Q: The target is CutC, a PF03932 family protein from Bacteroidota: MSANQILTEIAVFTPESALTAAAAGANRIELCSGYAEGGLSPSAATIQYVKTKVNIPVHVMIRPRTGDFVYSETEKEIILQDIAFCKSAGVEGVVLGALSPHGGIDKEFTARAVKEAHPMEVTFHRAFDLCSDLSGALEDLITCGVKRVLTSGGKPTVILGEKEIAELVDQAADRIIILPGGGIQADTITAFIKNTGVKEIHFSAKRLIKGKAKEKKGIKLTAEGEVSDYTWYECDGEKVKAMREVLSEVELLNL

The starting nanobody, numbered sequentially along its chain, is: EVQLVESGGGLVQPGGSLRLSCAASGFTISDYLMHWVRQAPGKGLEWIGRITDSGITYYAPSLKSLVTISRDNSKNTLYLQMNSLRAEDTATYYCVRVDDGPGYRPNFHWGQGTTVTVSS

Predicted complex (target, then binder):
């Protein structure tokens, strides 16, 4: 396995965006719904469709609701059933995160989820950044058998969390993959990779789409947020391709 | 078989200019991201710039005003124009093709290199 190449994971929120990201050279897809909500579980039909149409690994977001990550027993059962569905659909991984009410990893449930997911890989998402002790949480995830943690180092963006991410990479010692995400940008990523030693990156490459529908005044169906009833975000394949090109500057020097 | 052959190196005086060529065979050069990279004697590799398949160029900040990357698609050839050459530009110069390798990882095809010596 080449340790010197940087893998890209693209967060996508529609099936068309998954196709665009794969065609533009993404290494892996994080398939979600609910862009305005920060990513929720996509529909079964979306999962099946995307898995049959792309030739790169698909990791599926398993997140049943907005709000915090301290789940009820009912919600935990739904998470486990969604994991089982993803396994039956042949996807390569799932993305999840469950916390205790006390600022730590829900270790018992996370271990159950990893066991249910096997042989799919499990990525623990940015709920990790909400933990009070990131170093201790990292060890808990390793013990649970989590393959990857998505993190901005406990900061709003990866650039602000660069030091923390570098420390997590050193602590991980290849036992778990540190996946930086949150504010990844082409103009800063090469220095960030050099300074942290990360081997994978996670970003969304988005553009705003204006739909074809004629707008009707006086009616709103969406809650207050970034998008209207007439717009949404799709993957911008040119941004995916541009990031691949920037990363090759670093990769070729390390070969 | 993919091949990249650099040429046009040699001895040049400080302040001079030189154009390096990279003749490509086994593929169409305008279909790929291409880089120029150099290695000064006893030093590590240094990235000079790249040209995208659509023809957009990017350069290392320290070299941006001194070099120009271009290509001639009818000759399947990549060029590096270097101006205002300095002793520190003495190096072996390589062109590099980027494509996808196994497992969605980049694959790099290197030329043999051409040596530029800047000396009075």
């Amino acid at each position: 396995m080449s340790a010197n190449q940087i893998l890209t994971e693209i967060a996508v929120f529609t099936p068309e965006s998954a196709l665009t990201a794969a065609a533009a050279g993404a290494n892996r897809i994080e398939l979600c719904s609910g862009y305005a909500e920060g990513g929720l579980s996509p529909s079964a039909a979306t999962i099946q469709y995307v898995k049959t149409k792309v030739n790169i690994p698909v990791h599926v977001m398993i997140r049943p609701r907005t709000g915090d990550f301290v789940y009820s027993e009912t919600e935990k059962e739904i998470i486990l059933q969604d994991i089982a569905f993803c396994k039956s659909a042949g996807v390569e991984g799932v993305v999840l995160g469950a916390l205790s009410p006390h600022g730590g990893i829900d270790k018992e449930f996370t271990a159950r989820a990893v066991k249910e997911a096997h042989p799919m890989e499990v990525t623990f998402h940015r709920a990790f950044d909400l933990c009070s002790d990131l170093s201790g949480a990292l060890e808990d995830l390793i013990t649970c058998g989590v393959k990857r943690v998505l993190t901005s180092g406990g900061k709003p963006t990866v650039i602000l969390g660069e030091k923390e991410i570098a420390e997590l990479v050193d602590q991980a010692a290849d036992r778990i993959i540190i996946l930086p995400g949150g504010g990844i940008q082409a103009d800063t990523i090469t220095a960030f990779i050099k300074n942290t030693g990360v081997k994978e990156i996670h970003f969304s490459a988005k553009r705003l789409i204006k739909g074809k529908a004629k707008e009707k005044k006086g009616i709103k169906l969406t809650a207050e947020g970034e998008v209207s009833d007439y717009t949404w975000y799709e993957c911008d394949g040119e941004k995916v391709k541009a990031m691949r090109e920037v990363l090759s500057e670093v990769e070729l020097l390390n070969l | 078989e993919v091949q990249l052959v650099e040429s046009g190196g040699g001895l040049v005086q400080p302040g001079g200019s030189l154009r390096l060529s990279c003749a490509a065979s086994g593929f169409t050069i305008s279909d790929y991201l291409m880089h120029w990279v150099r290695q000064a004697p006893g030093k590590g590799l240094e990235w000079i710039g790249r040209i995208t398949d659509s023809g957009i160029t990017y350069y290392a900040p320290s070299l941006k005003s001194l070099v120009t990357i271009s290509r001639d698609n009818s000759k399947n050839t990549l060029y590096l124009q270097m101006n205002s050459l300095r002793a520190e530009d003495t190096a072996t110069y390589y062109c590099v093709r980027v494509d996808d390798g196994p497992g969605y990882r980049p694959n790099f095809h290197w030329g043999q290199g051409t040596t530029v010596t800047v000396s009075s």

A: All structures and binding outcomes here come from computed predictions of the interface, not from measurements.

Q: The first mutant is L33R+D53Y. The binder's L33, in CDR1, rests against target E245, while D53, in CDR2, forms a salt bridge with target K241 and lies near the like charge of E245. What happens?

A: It ranks worse than the starting design, which remains the baseline. No reliable pose emerges. Losing the leucine contact or the salt bridge could be responsible, but this pair cannot separate them.

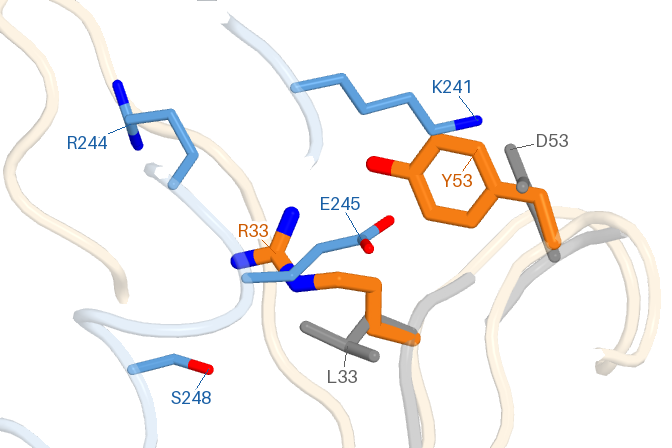
L33R+D53Y overlaid on the baseline pose, with old side chains gray, new ones orange, and target K241, R244, E245 and S248 blue. Dashes in these pictures mark polar contacts in a single prediction; the description keeps to bonds found in a majority of the models.

Q: In CDR2, R50 touches target E245 and V246 and makes a salt bridge with E249. What does R50K do?

A: It scores below the baseline, and the binder's placement becomes uncertain. Lysine keeps the positive charge, so arginine's longer reach and broad, hydrogen-bonding tip probably matter too.

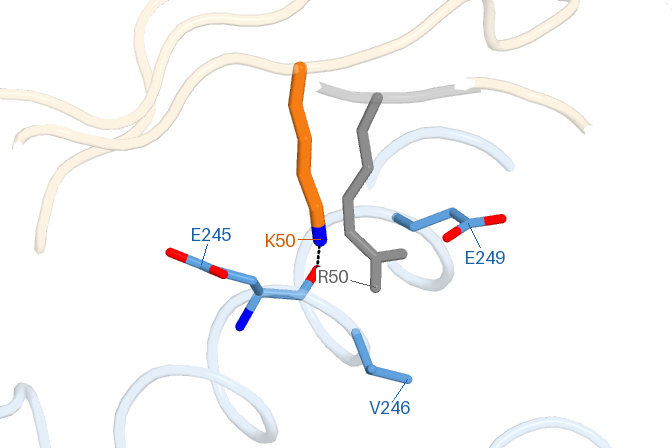
R50K beside target E245, V246 and E249.

Q: What about G103Q+Y104G in CDR3? G103 has no steady contact, while Y104 lies against target N27 and shares a backbone hydrogen bond with it.

A: This mutant ranks better and becomes the baseline, carrying both changes forward. Q103 has no steady partner, G104 only grazes target Q5 and N27, and binder T52 loses its contact with target E245. The contacts do not explain the gain, and neither change can be credited alone.

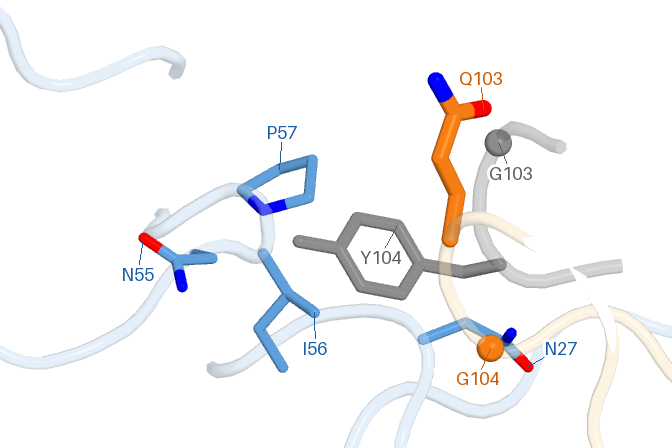
G103Q+Y104G with target N27, N55, I56 and P57.

Q: H35 in CDR1 hydrogen-bonds to target S248 and fits against E249 and L252. How does H35Y fare?

A: It scores far below the baseline, with no dependable pose. The longer tyrosine may be unable to reproduce that hydrogen bond without crowding the target helix.

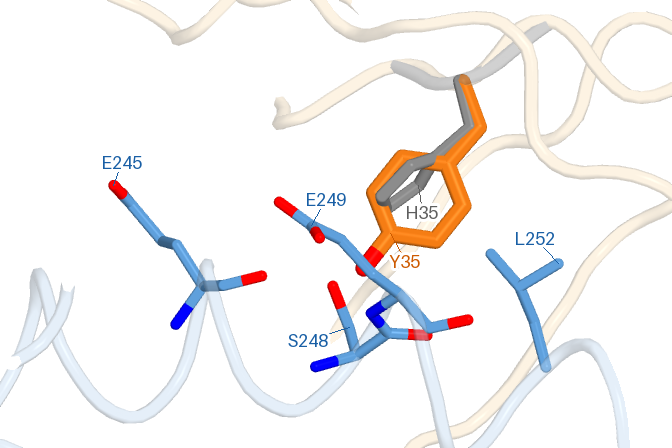
H35Y overlaid on the baseline pose, near target E245, S248, E249 and L252.

Q: And L33V, at the CDR1 leucine that leans on target E245?

A: That change is predicted to destabilize the complex greatly, and its contacts cannot be assigned. Valine is hydrophobic too, but it is shorter and branches nearer the backbone, so leucine's reach and shape seem to count.

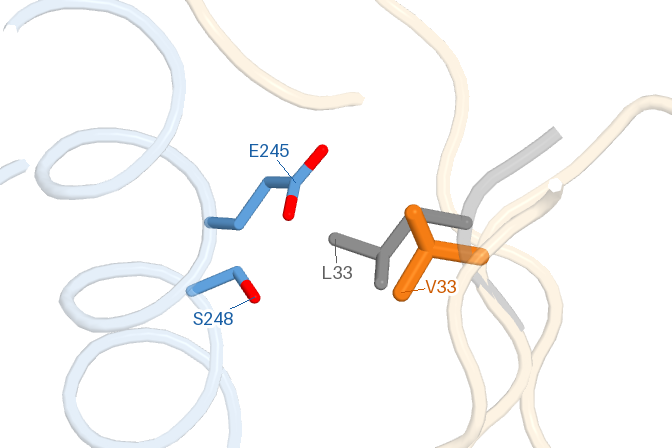
L33V next to target E245 and S248.

Q: R105 and P106 in CDR3 both touch target Q5. What comes of R105P+P106Y?

A: The pair ranks far worse than the baseline and yields no trustworthy placement. Proline restricts the backbone, so adding one and removing its neighbour may reshape the loop, though either change could dominate.

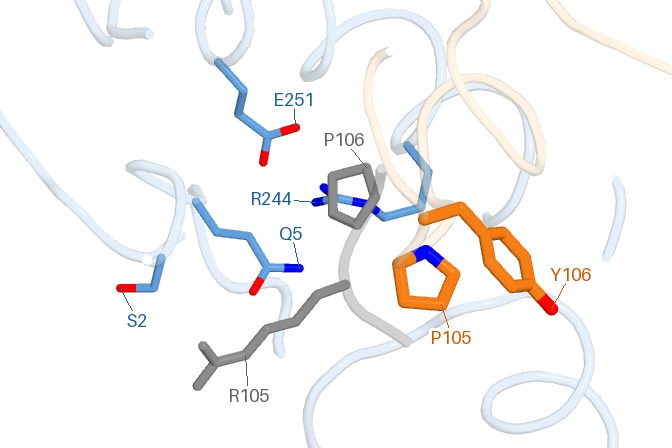
R105P+P106Y overlaid on the baseline pose, with target S2, Q5, R244 and E251.

Q: How does R105K alone compare, given the arginine's contact with target Q5?

A: It scores about level, so the baseline keeps R105. Lysine also rests against Q5, which suggests that either long, positive side chain can serve here.

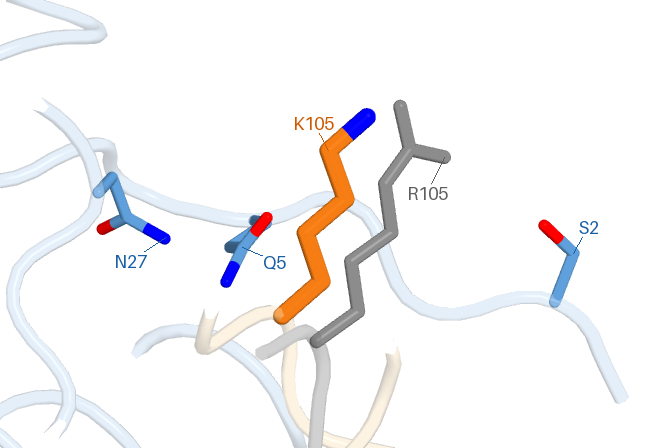
R105K near target S2, Q5 and N27.

Q: In the baseline, R50 of CDR2 touches target V246 and pairs with the charge of E249. What about R50Y?

A: It ranks far worse, with no credible pose. Tyrosine cannot form the salt bridge. Alongside the smaller loss with lysine, this suggests that the acidic patch favors both a positive charge and arginine's geometry.

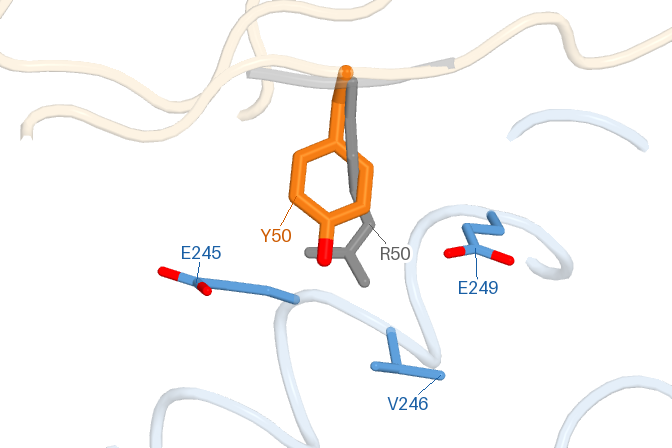
R50Y overlaid on the baseline pose, beside target E245, V246 and E249.

Q: D53I replaces the CDR2 aspartate that bridges to target K241 and sits near E245. What is the result?

A: The ranking is essentially unchanged, and D53 stays. Isoleucine makes no steady contact, but binder R50 gains packing and a salt bridge with target E245. That gain, with relief of the like-charge repulsion, may offset the lost K241 bridge.

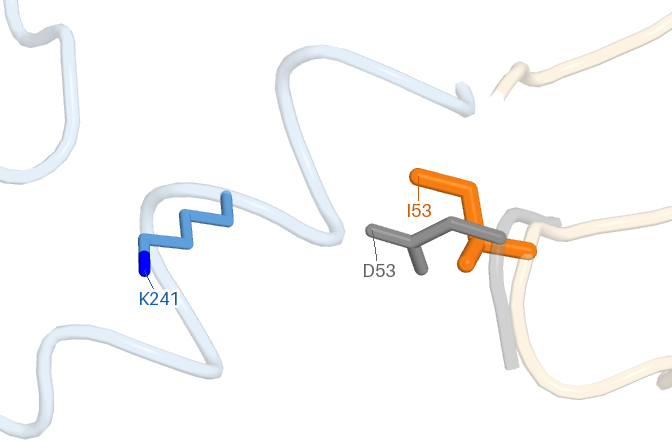
D53I with target K241.

Q: What does H35M do to the CDR1 position that hydrogen-bonds to target S248 and touches E249 and L252?

A: It is predicted to destabilize the complex severely relative to the baseline, leaving the pose unresolved. Methionine is flexible but a poor hydrogen-bond partner. Since tyrosine also loses, the site probably favors histidine's compact, polar ring.

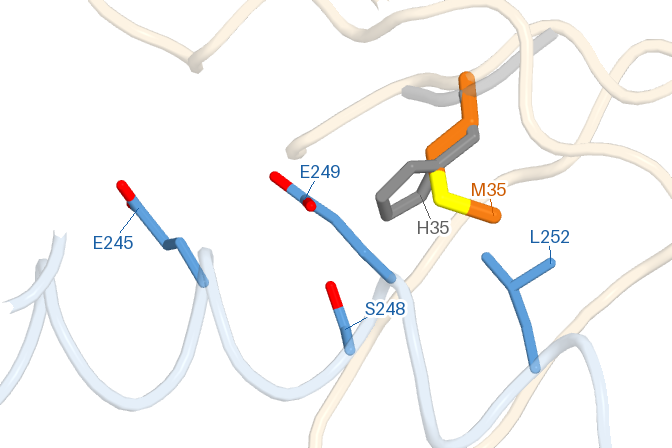
H35M overlaid on the baseline pose, near target E245, S248, E249 and L252.

Q: F108 in CDR3 sits against target S248, E251 and L252. How does F108M rank?

A: Far worse than the baseline, and the binder cannot be placed reliably. A flat, rigid ring plausibly covers this stretch of helix in a way that a flexible chain cannot.

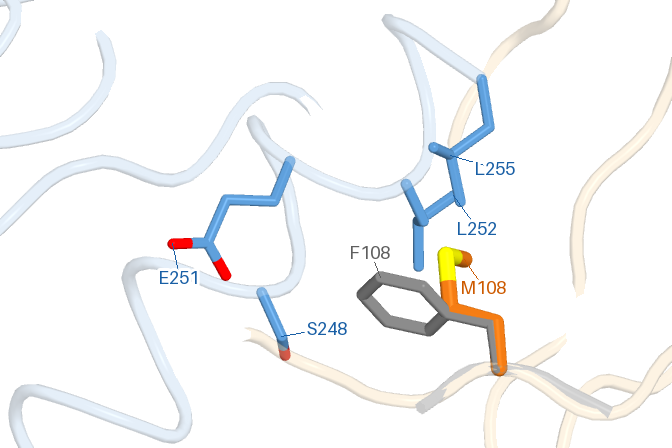
F108M with target S248, E251, L252 and L255.

Q: Neither T57 in CDR2 nor G101 in CDR3 has a steady target contact. What happens with T57A+G101D?

A: It scores about the same as the baseline and is not carried forward. Neither new residue finds a steady partner, consistent with these side chains contributing little to the interface.

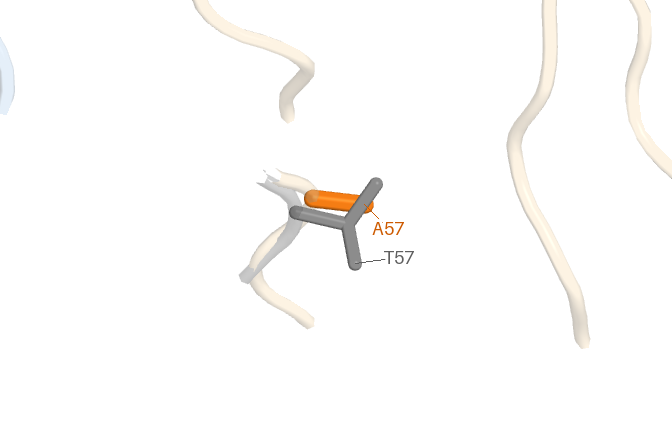
T57A, with no target residue close enough to draw.

Q: D100 in CDR3 forms a salt bridge with target R244 in the starting design, but has no steady contact in the baseline. What does D100F do?

A: It scores far above the baseline and takes its place. F100 lies against target R244, E245 and S248. Elsewhere, binder R50 adds packing against target E249, and binder Q103 gains a backbone hydrogen bond to target Q5 and a contact with I56. Binder D53 loses its bridge to target K241.

The ring probably covers the carbon-rich stems of the arginine and glutamate, since even charged residues offer nonpolar surface. It may also help seat the rest of CDR3.

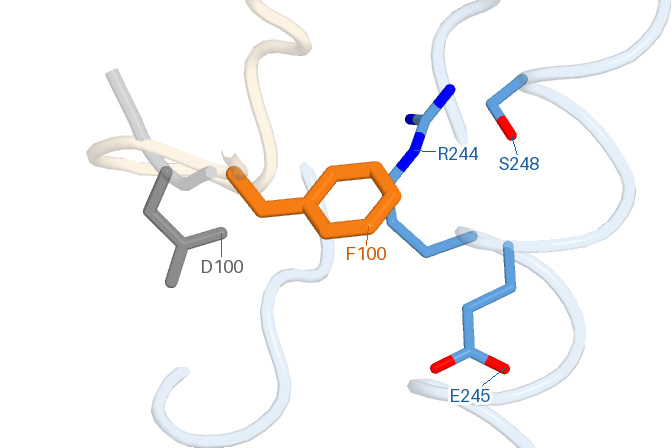
D100F beside target R244, E245 and S248.

Q: Now D53 in CDR2 only sits near the like charge of target E245, while Q103 in CDR3 has backbone hydrogen bonds to target Q5 and N27 and touches I56. What about D53T+Q103G?

A: The mutant roughly ties, so the baseline stands. T53 has no steady contact, and G103 keeps the backbone hydrogen bonds without touching I56. Position 103 seems to work mainly through its backbone, although opposing effects of the two changes could cancel.

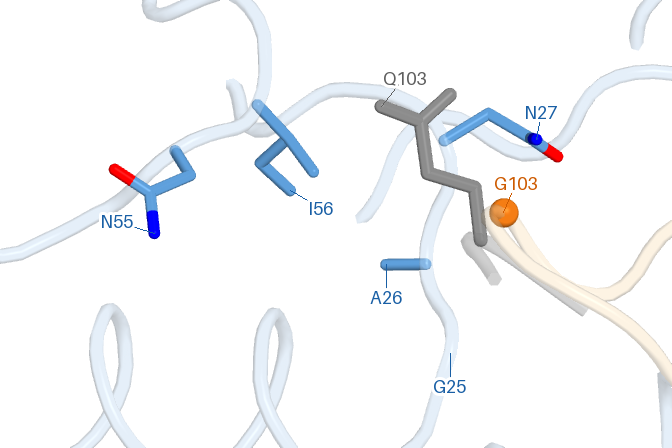
Q103G with target G25, A26, N27, N55 and I56.

Q: Which design ranks best overall?

A: The one carrying D100F+G103Q+Y104G, which ranks far better than the start and has a confidently predicted interface: EVQLVESGGGLVQPGGSLRLSCAASGFTISDYLMHWVRQAPGKGLEWIGRITDSGITYYAPSLKSLVTISRDNSKNTLYLQMNSLRAEDTATYYCVRVDFGPQGRPNFHWGQGTTVTVSS

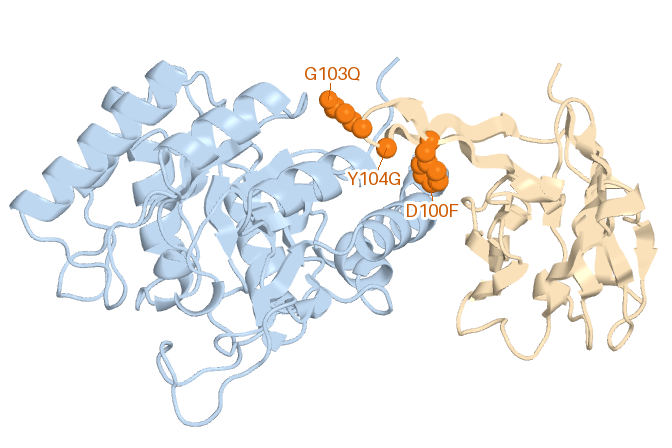
The whole final complex, with the target pale blue, the binder pale orange, and side chains that differ from the start as orange spheres.

Q: What does this target want from a binder?

A: The predictions favor close coverage of the target helix from R244 to L253. On the binder, that means phenylalanine at 100 over target R244, E245 and S248, and another at 108 over S248, E251 and L252. It also means histidine at 35 to hydrogen-bond with target S248, arginine at 50 to pair with E249, and leucine at 33 against E245.

The binder's framework residues V37, L45, W47 and W110 add hydrophobic contacts around target L252, L253 and L255, though no mutant tests them. Binder positions 103 and 104 supply backbone hydrogen bonds involving target Q5, N27 and R244. There is some latitude at binder 53, 57, 101 and 103, and lysine can stand in at 105.

The predictions disfavor shortening the binder's L33, swapping H35 or F108 for methionine, putting tyrosine at 35 or 50, and making R105P+P106Y together. Keeping the charge with lysine at 50 is not enough either: along this helix, side-chain shape appears to matter alongside chemical class.